Designing a small helical binder against the flagellar protein FlbD

The surface the binder covers on FlbD, a flagellar protein from Microbacteriaceae, is mostly helical, with an acidic patch at one end, small and greasy side chains through the middle, and a tyrosine at the other end beside a loop that carries positive charge. The binder is a 70-residue minibinder. All structures and binding effects described here come from computation; none has been measured at the bench.

Target sequence: MISVTRLNGQRFAVNQDLIEQVREIPDTTLVLVDGTTYNITETYDQVSDLIDLAHARVLAAAYNLRAGTAEVIHTETTVAPGAPIRKGGLL
Starting binder sequence: SLSPSEIAFLEIAEVLIRVLKRKLPNISPGKVEEFFQRLLKIFEDNLGKSMEDIFELMLAELYRFIAENQ

Co-folded model of the target and the binder:
């Protein structure tokens, strides 16, 4: 869920996975997959940040679920978590 | 091969770098690499914590890094 603000100042939460488009007309408009629209005060860039950070939080929460249900595991040649993860510097 | 926690770290780091580049659109590749190295150190220093706790530390570092480089 991401928290955003209607033009009248009311805050509400929306499921970011249901957002199909983010438009500027000229206010930011969230267009949901069911055609519902919300006009909000956050800018396009602010909404983009909220969606990205919500996704990263889901990735962090989902880590244990994936580790527990599918991957047991390969040989633990443990690459210590301090080992080089990067590939040429920039991911 | 990477462990599941290392994969999760890299996926999170990629998202945080996308946010960094949106906030600082002229940031140099060298500065992006510096940010990644700070995230990596956070991950390495906090191995006993949940990935959710590590994410909050990485998020705090994102905002600190943005403030330093505006």
């Amino acid at each position: 869920m991401i928290s955003v603000t209607r033009l009248n100042g009311q805050r509400f939460a929306v499921n970011q996975d249901l957002i199909e488009q983010v438009r500027e007309i000229p206010d930011t408009t969230l267009v949901l997959v069911d055609g519902t629209t919300y006009n909000i005060t956050e800018t396009y860039d602010q909404v983009s940040d909220l969606i990205d950070l919500a996704h990263a939080r889901v990735l962090a929460a989902a880590y244990n679920l994936r580790a527990g249900t599918a991957e047991v595991i390969h040989t633990e040649t443990t690459v210590a978590p301090g080992a080089p993860i990067r590939k040429g510097g920039l991911l | 091969s990477l462990s599941p926690s290392e994969i999760a770290f890299l996926e999170i780091a990629e998202v945080l770098i996308r946010v960094l580049k949106r906030k600082l659109p002229n940031i140099s590749p060298g500065k992006v690499e510096e940010f990644f190295q700070r995230l990596l150190k956070i991950f390495e220093d906090n191995l006993g914590k949940s990935m959710e706790d590590i994410f909050e530390l990485m998020l705090a570092e994102l905002y600190r890094f943005i403030a330093e480089n505006q």

On the target, D45, D49 and D52 form the acidic patch, L53, A56, L59 and A60 the greasy middle, and Y63 the far end, with I85 and R86 in the nearby loop. The binder's first helix does most of the work. Its R18, R22 and K23 form salt bridges with the aspartates, V15 and V19 pack beside them, and P4, S5 and A8 rest on Y63. The third helix adds M51, E52 and F55 over A56, A60 and A61, while E56 pairs with the target's R57. The second helix contributes little beyond F36, against R86.

The first trial combines E11P + R22E, both in the first helix. The pair is predicted to weaken binding severely, and the incumbent stays. Before the change, E11 only brushes the target's L59, whereas R22 packs on D45, S48 and D49 and pairs with D49 and D52. Neither new residue has a reliably modelled position. Glutamate would set negative charge against aspartates, a likely problem, but proline can disrupt a helix, and the trial cannot separate the two.

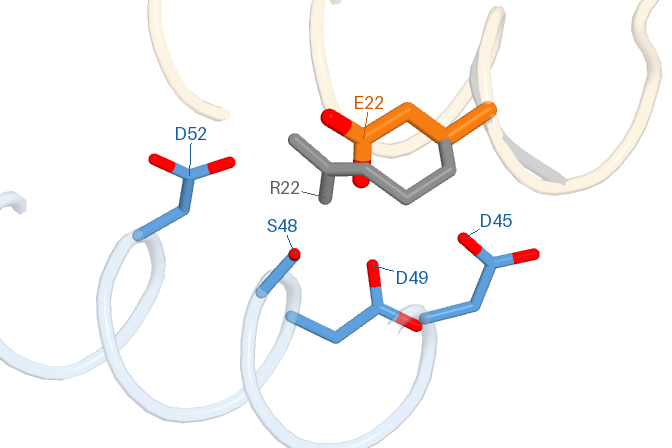
R22E near the target's D45, S48, D49 and D52 (blue), with the old side chain in gray and the new one in orange, laid onto the earlier design's pose. Each close-up shows one of several predicted models, with close polar atoms joined by dashes; a bond that most other predictions lack is treated as absent in the text.

Next comes S5R + F43K, in the first and second helices. The modelled interface comes out about level, so neither substitution is kept. Both S5 and R5 pack on the target's Y63, and position 43 has no lasting contact with either side chain. The pose shifts a little, but the main contacts at these two sites are unchanged, which fits the flat result.

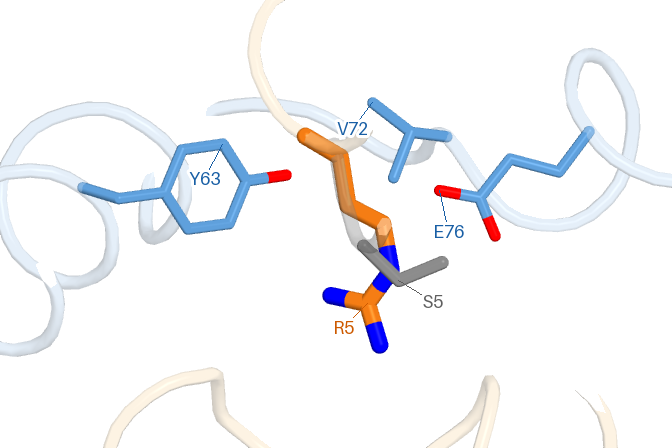
S5R, with the target's Y63, V72 and E76.

The third trial pairs F36L in the second helix with E52R in the third. It underperforms the incumbent in silico and is set aside. F36 packs on the target's R86, and L36 loses that contact. E52 packs on A60 and A61, while R52 only grazes A60 and N64. Both sites lose contact, so the predicted loss probably reflects poorer packing, though its split between them is unknown.

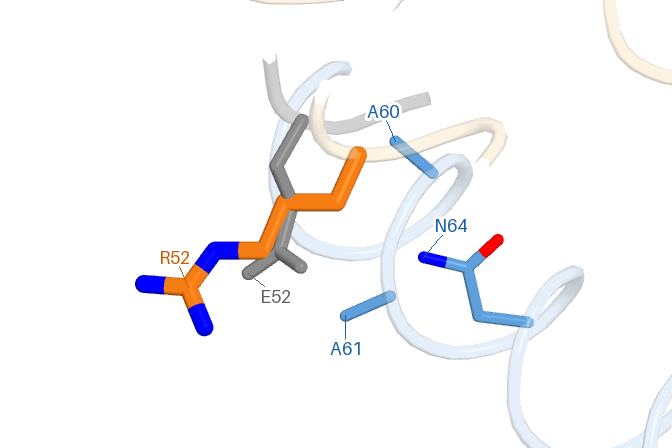
E52R, with the target's A60, A61 and N64.

A8P + M51Q follows, touching the first and third helices. This pair is expected to be a weaker binder, and the incumbent again stands. A8 packs on the target's Y63, and M51 on both A60 and Y63; the replacements have no dependable placement. Swapping a greasy methionine for polar glutamine may suit this surface poorly, but proline within a helix is an equally plausible culprit.

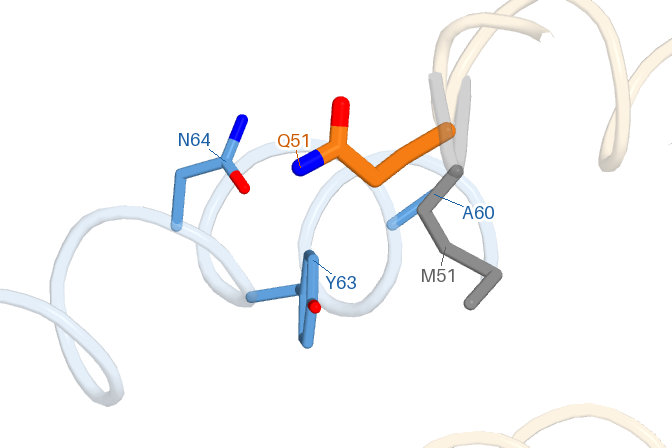
M51Q near the target's A60, Y63 and N64, laid onto the earlier design's pose.

The fifth trial, Q37N + K41R, stays within the second helix. Predicted binding is essentially unchanged, and the incumbent is retained. Q37 makes only a glancing contact with the target's R86, which N37 does not keep, and position 41 has no stable contact before or after. With so little at stake at either site, a neutral result is unsurprising.

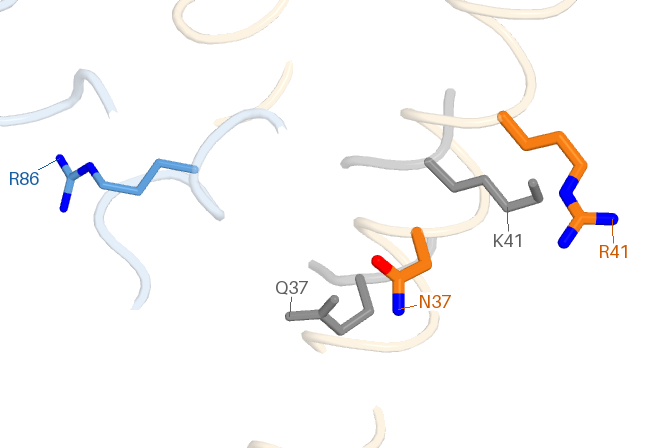
Q37N and K41R, with the target's R86.

P4E + K23R changes two positions in the first helix. It is predicted to strengthen binding, and both substitutions are carried forward. Residue 4 packs on the target's Y63 as proline and as glutamate, and residue 23 keeps its salt bridge with D49 as lysine and as arginine. The pose shifts, and the binder's V19 now also packs on D49. That extra packing may contribute, but the contacts do not show which substitution matters.

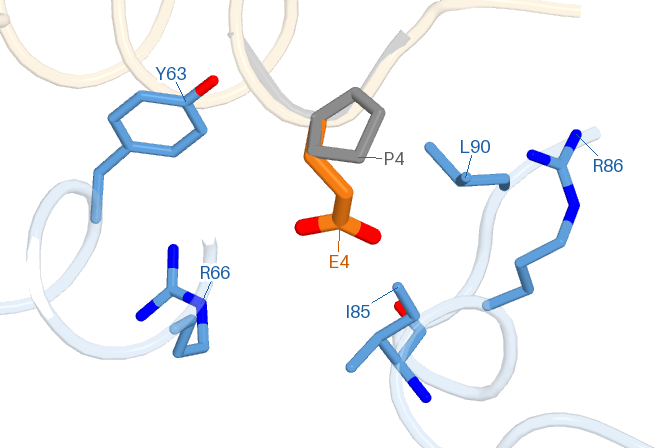
P4E, with the target's Y63, R66, I85, R86 and L90; the old binder is laid onto the new pose.

Now V15L is tried alone, midway along the first helix. The result is a predicted gain, and L15 joins the incumbent. V15 packs on the target's D52 and A56; L15 keeps both and adds H55. Leucine is larger than valine and just as greasy, so it probably fills more of the space here.

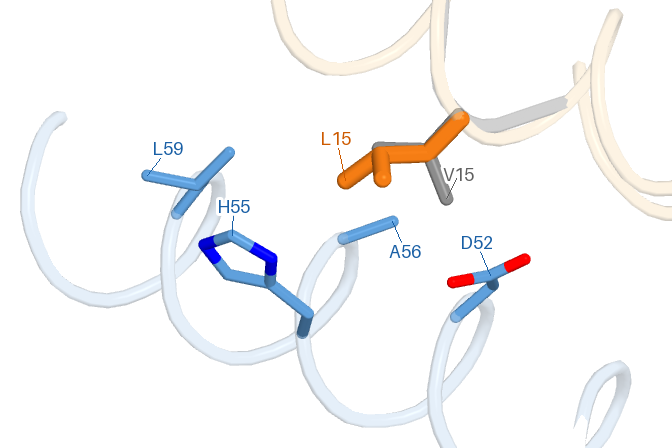
V15L, with the target's D52, H55, A56 and L59; the old binder is laid onto the new pose.

R18H + L62F then alters the first and third helices. The modelled interface deteriorates sharply, and neither substitution is kept. R18 forms a salt bridge with the target's D52, whereas H18 merely grazes it. Residue 62 touches L53 only lightly, as leucine or as phenylalanine. V19 gains packing on D52, evidently without making up the deficit. Losing the salt bridge is the likelier cause, although L62F was never tested by itself.

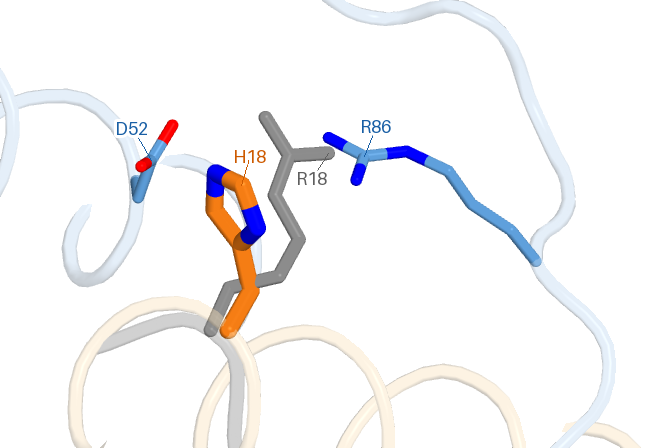
R18H, with the target's D52 and R86; the old binder is laid onto the new pose.

S5G returns to the start of the first helix. It leaves predicted binding much as it was, so S5 remains. In the current incumbent S5 has no lasting contact, and G5 touches the target's Y63 only lightly. Little side-chain contact is given up here, in keeping with the even outcome.

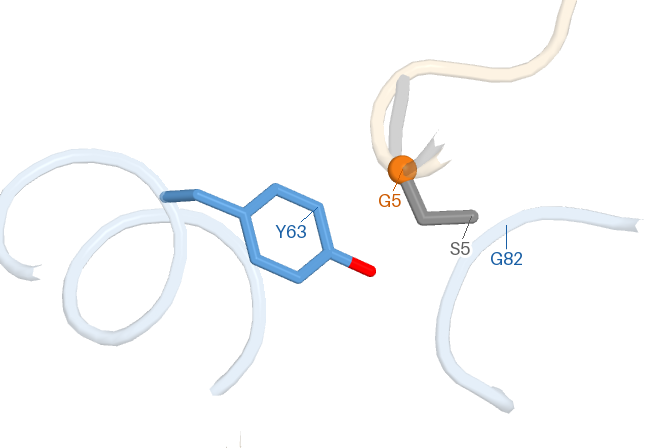
S5G, with the target's Y63 and G82; the old binder is laid onto the new pose.

The tenth trial makes a single substitution in the first helix, R22K. It is expected to be a far weaker binder, and R22 stays. That arginine packs on the target's D45 and S48 and forms salt bridges with D49 and D52; K22 has no trustworthy position. Since lysine is also positively charged, charge alone seems not to be enough, and arginine's larger charged group may be what lets it serve several partners.

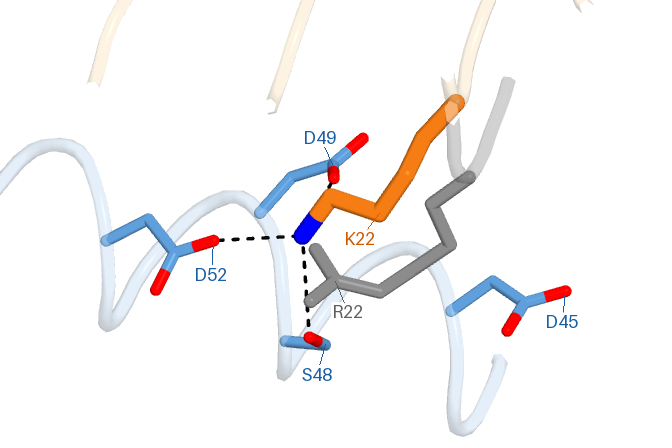
R22K, with the target's D45, S48, D49 and D52.

E4D + R22L comes next, again in the first helix. This pair falls far behind the incumbent in silico and is dropped. E4 has only light contact with the target's Y63 and R66, while R22 holds the acidic patch as before. Neither replacement is placed with confidence. Uncharged leucine cannot form salt bridges with aspartates, which probably accounts for much of the loss, though E4D is not isolated.

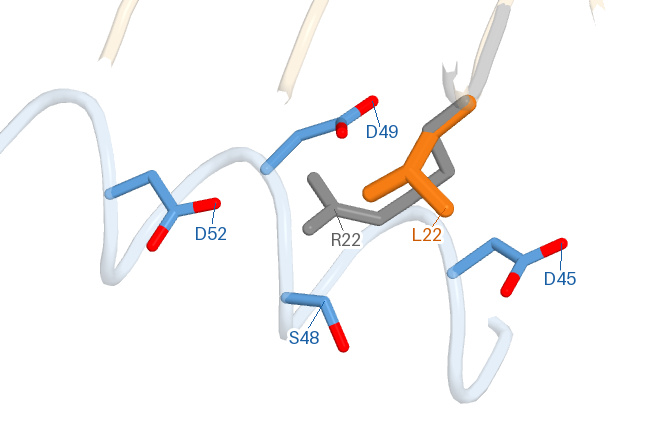
R22L near the target's D45, S48, D49 and D52, laid onto the earlier design's pose.

E4P restores the original proline at position 4. Modelled binding barely moves, and the incumbent keeps E4. P4 packs on the target's Y63, where E4 touches Y63 and R66 lightly. One contact seems to trade for another, and the gain seen with P4E + K23R therefore may not depend on glutamate.

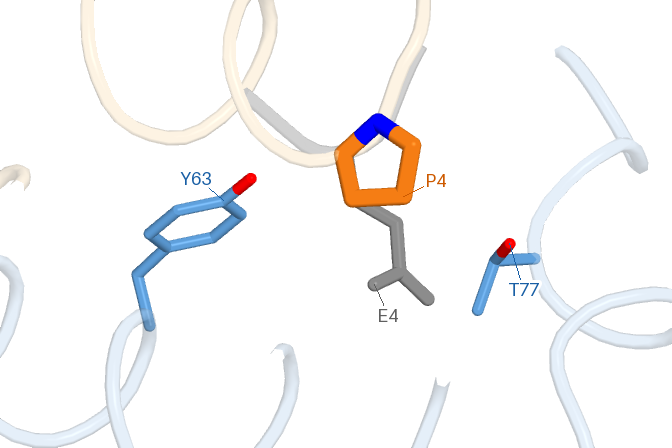
E4P, with the target's Y63 and T77; the old binder is laid onto the new pose.

E4W tests a large aromatic side chain at the same position. The outcome is again roughly level, and E4 is retained. W4 packs on the target's Y63, R66 and L90, clearly more contact than E4 makes. The contacts do not explain why this brings no predicted benefit.

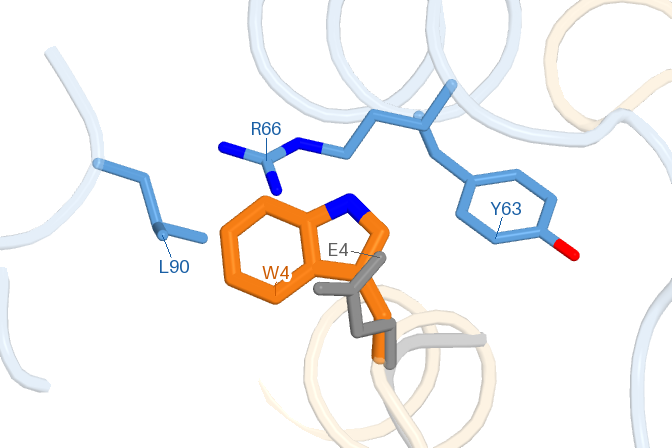
E4W, with the target's Y63, R66 and L90; the old binder is laid onto the new pose.

A8V is the next substitution, on the first helix. It outperforms the incumbent in silico, and V8 is carried forward. A8 packs on the target's Y63 alone; V8 packs on both L59 and Y63. The larger greasy side chain probably covers more of this greasy surface.

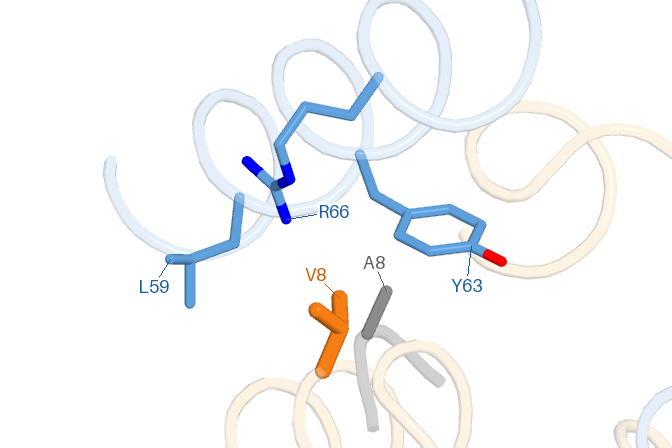
A8V, with the target's L59, Y63 and R66.

E11K + V19I follows, also on the first helix. The pair is predicted to weaken binding, and the incumbent stays. Locally the contacts look richer: K11 packs on the target's L59, which E11 only brushes, and I19 adds D52 to the D49 and L53 already held by V19. Elsewhere, however, the binder's own L59 stops packing on the target's L53. That may be part of the cost, but the contacts do not settle the matter.

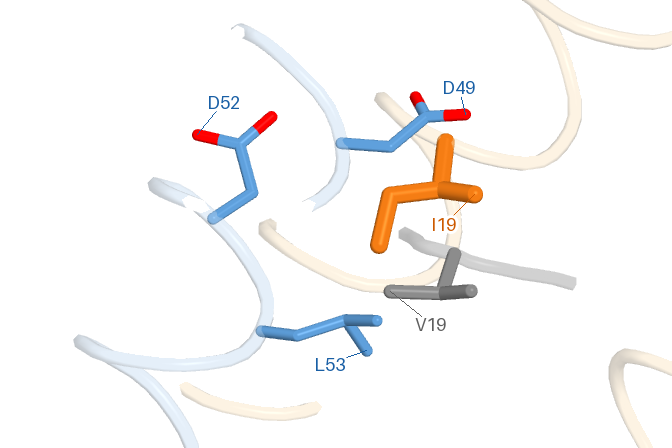
V19I, with the target's D49, D52 and L53.

The last trial is S1G, in the loop before the first helix. Predicted binding is about the same, and S1 remains. Neither residue has a lasting contact with the target, so there is little here for the substitution to change.

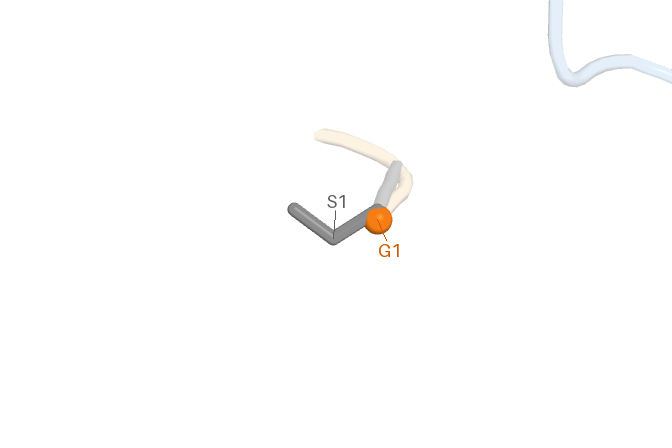
S1G, with the old binder laid onto the new pose; no target residue lies close enough to be drawn.

The best design overall is therefore the one reached with A8V, which carries P4E, K23R, V15L and A8V. It is predicted to bind far better than the starting design.

Final binder sequence: SLSESEIVFLEIAELLIRVLKRRLPNISPGKVEEFFQRLLKIFEDNLGKSMEDIFELMLAELYRFIAENQ

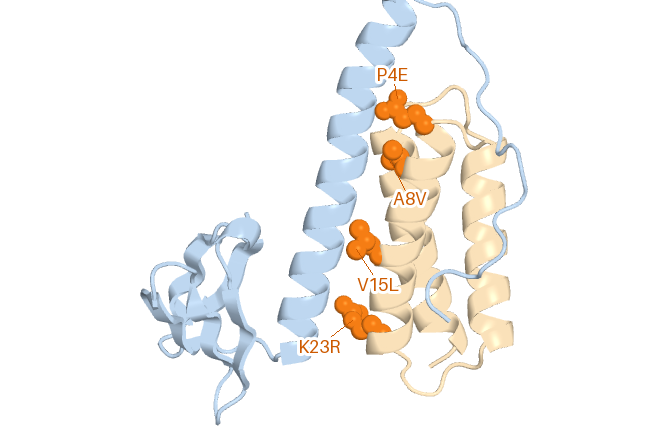
The whole final complex, with the target in pale blue, the binder in pale orange, and the side chains that differ from the start as orange spheres.

What the predictions favor is a first helix with positive charge at one end and well-filled greasy contacts along the rest. Position 22 is the most demanding: glutamate, lysine and leucine all came with large predicted losses, lysine on its own, so arginine should stay opposite D45, D49 and D52. Arginine at 18 also looks important for D52, though histidine was tried only alongside another change. At 23, lysine and arginine both reach D49.

Positions 15 and 8 each gain from a larger greasy side chain, leucine beside H55 and A56, and valine against L59 and Y63. More bulk or contact is not a general rule, since tryptophan at 4 brings no benefit and isoleucine at 19 appears in a losing pair. On the other helices, F36, M51 and E52 are best left alone, with the caveat that each was changed only in combination. In the final model E52 also hydrogen-bonds to N64, and E56 pairs with R57; E56 was never varied.

Positions 1, 4 and 5 tolerate change, as do 37, 41 and 43, so they offer room for other needs but little expected gain in binding. The things to avoid are negative or uncharged side chains facing the aspartates and, more tentatively, proline inside the first helix at 8 or 11.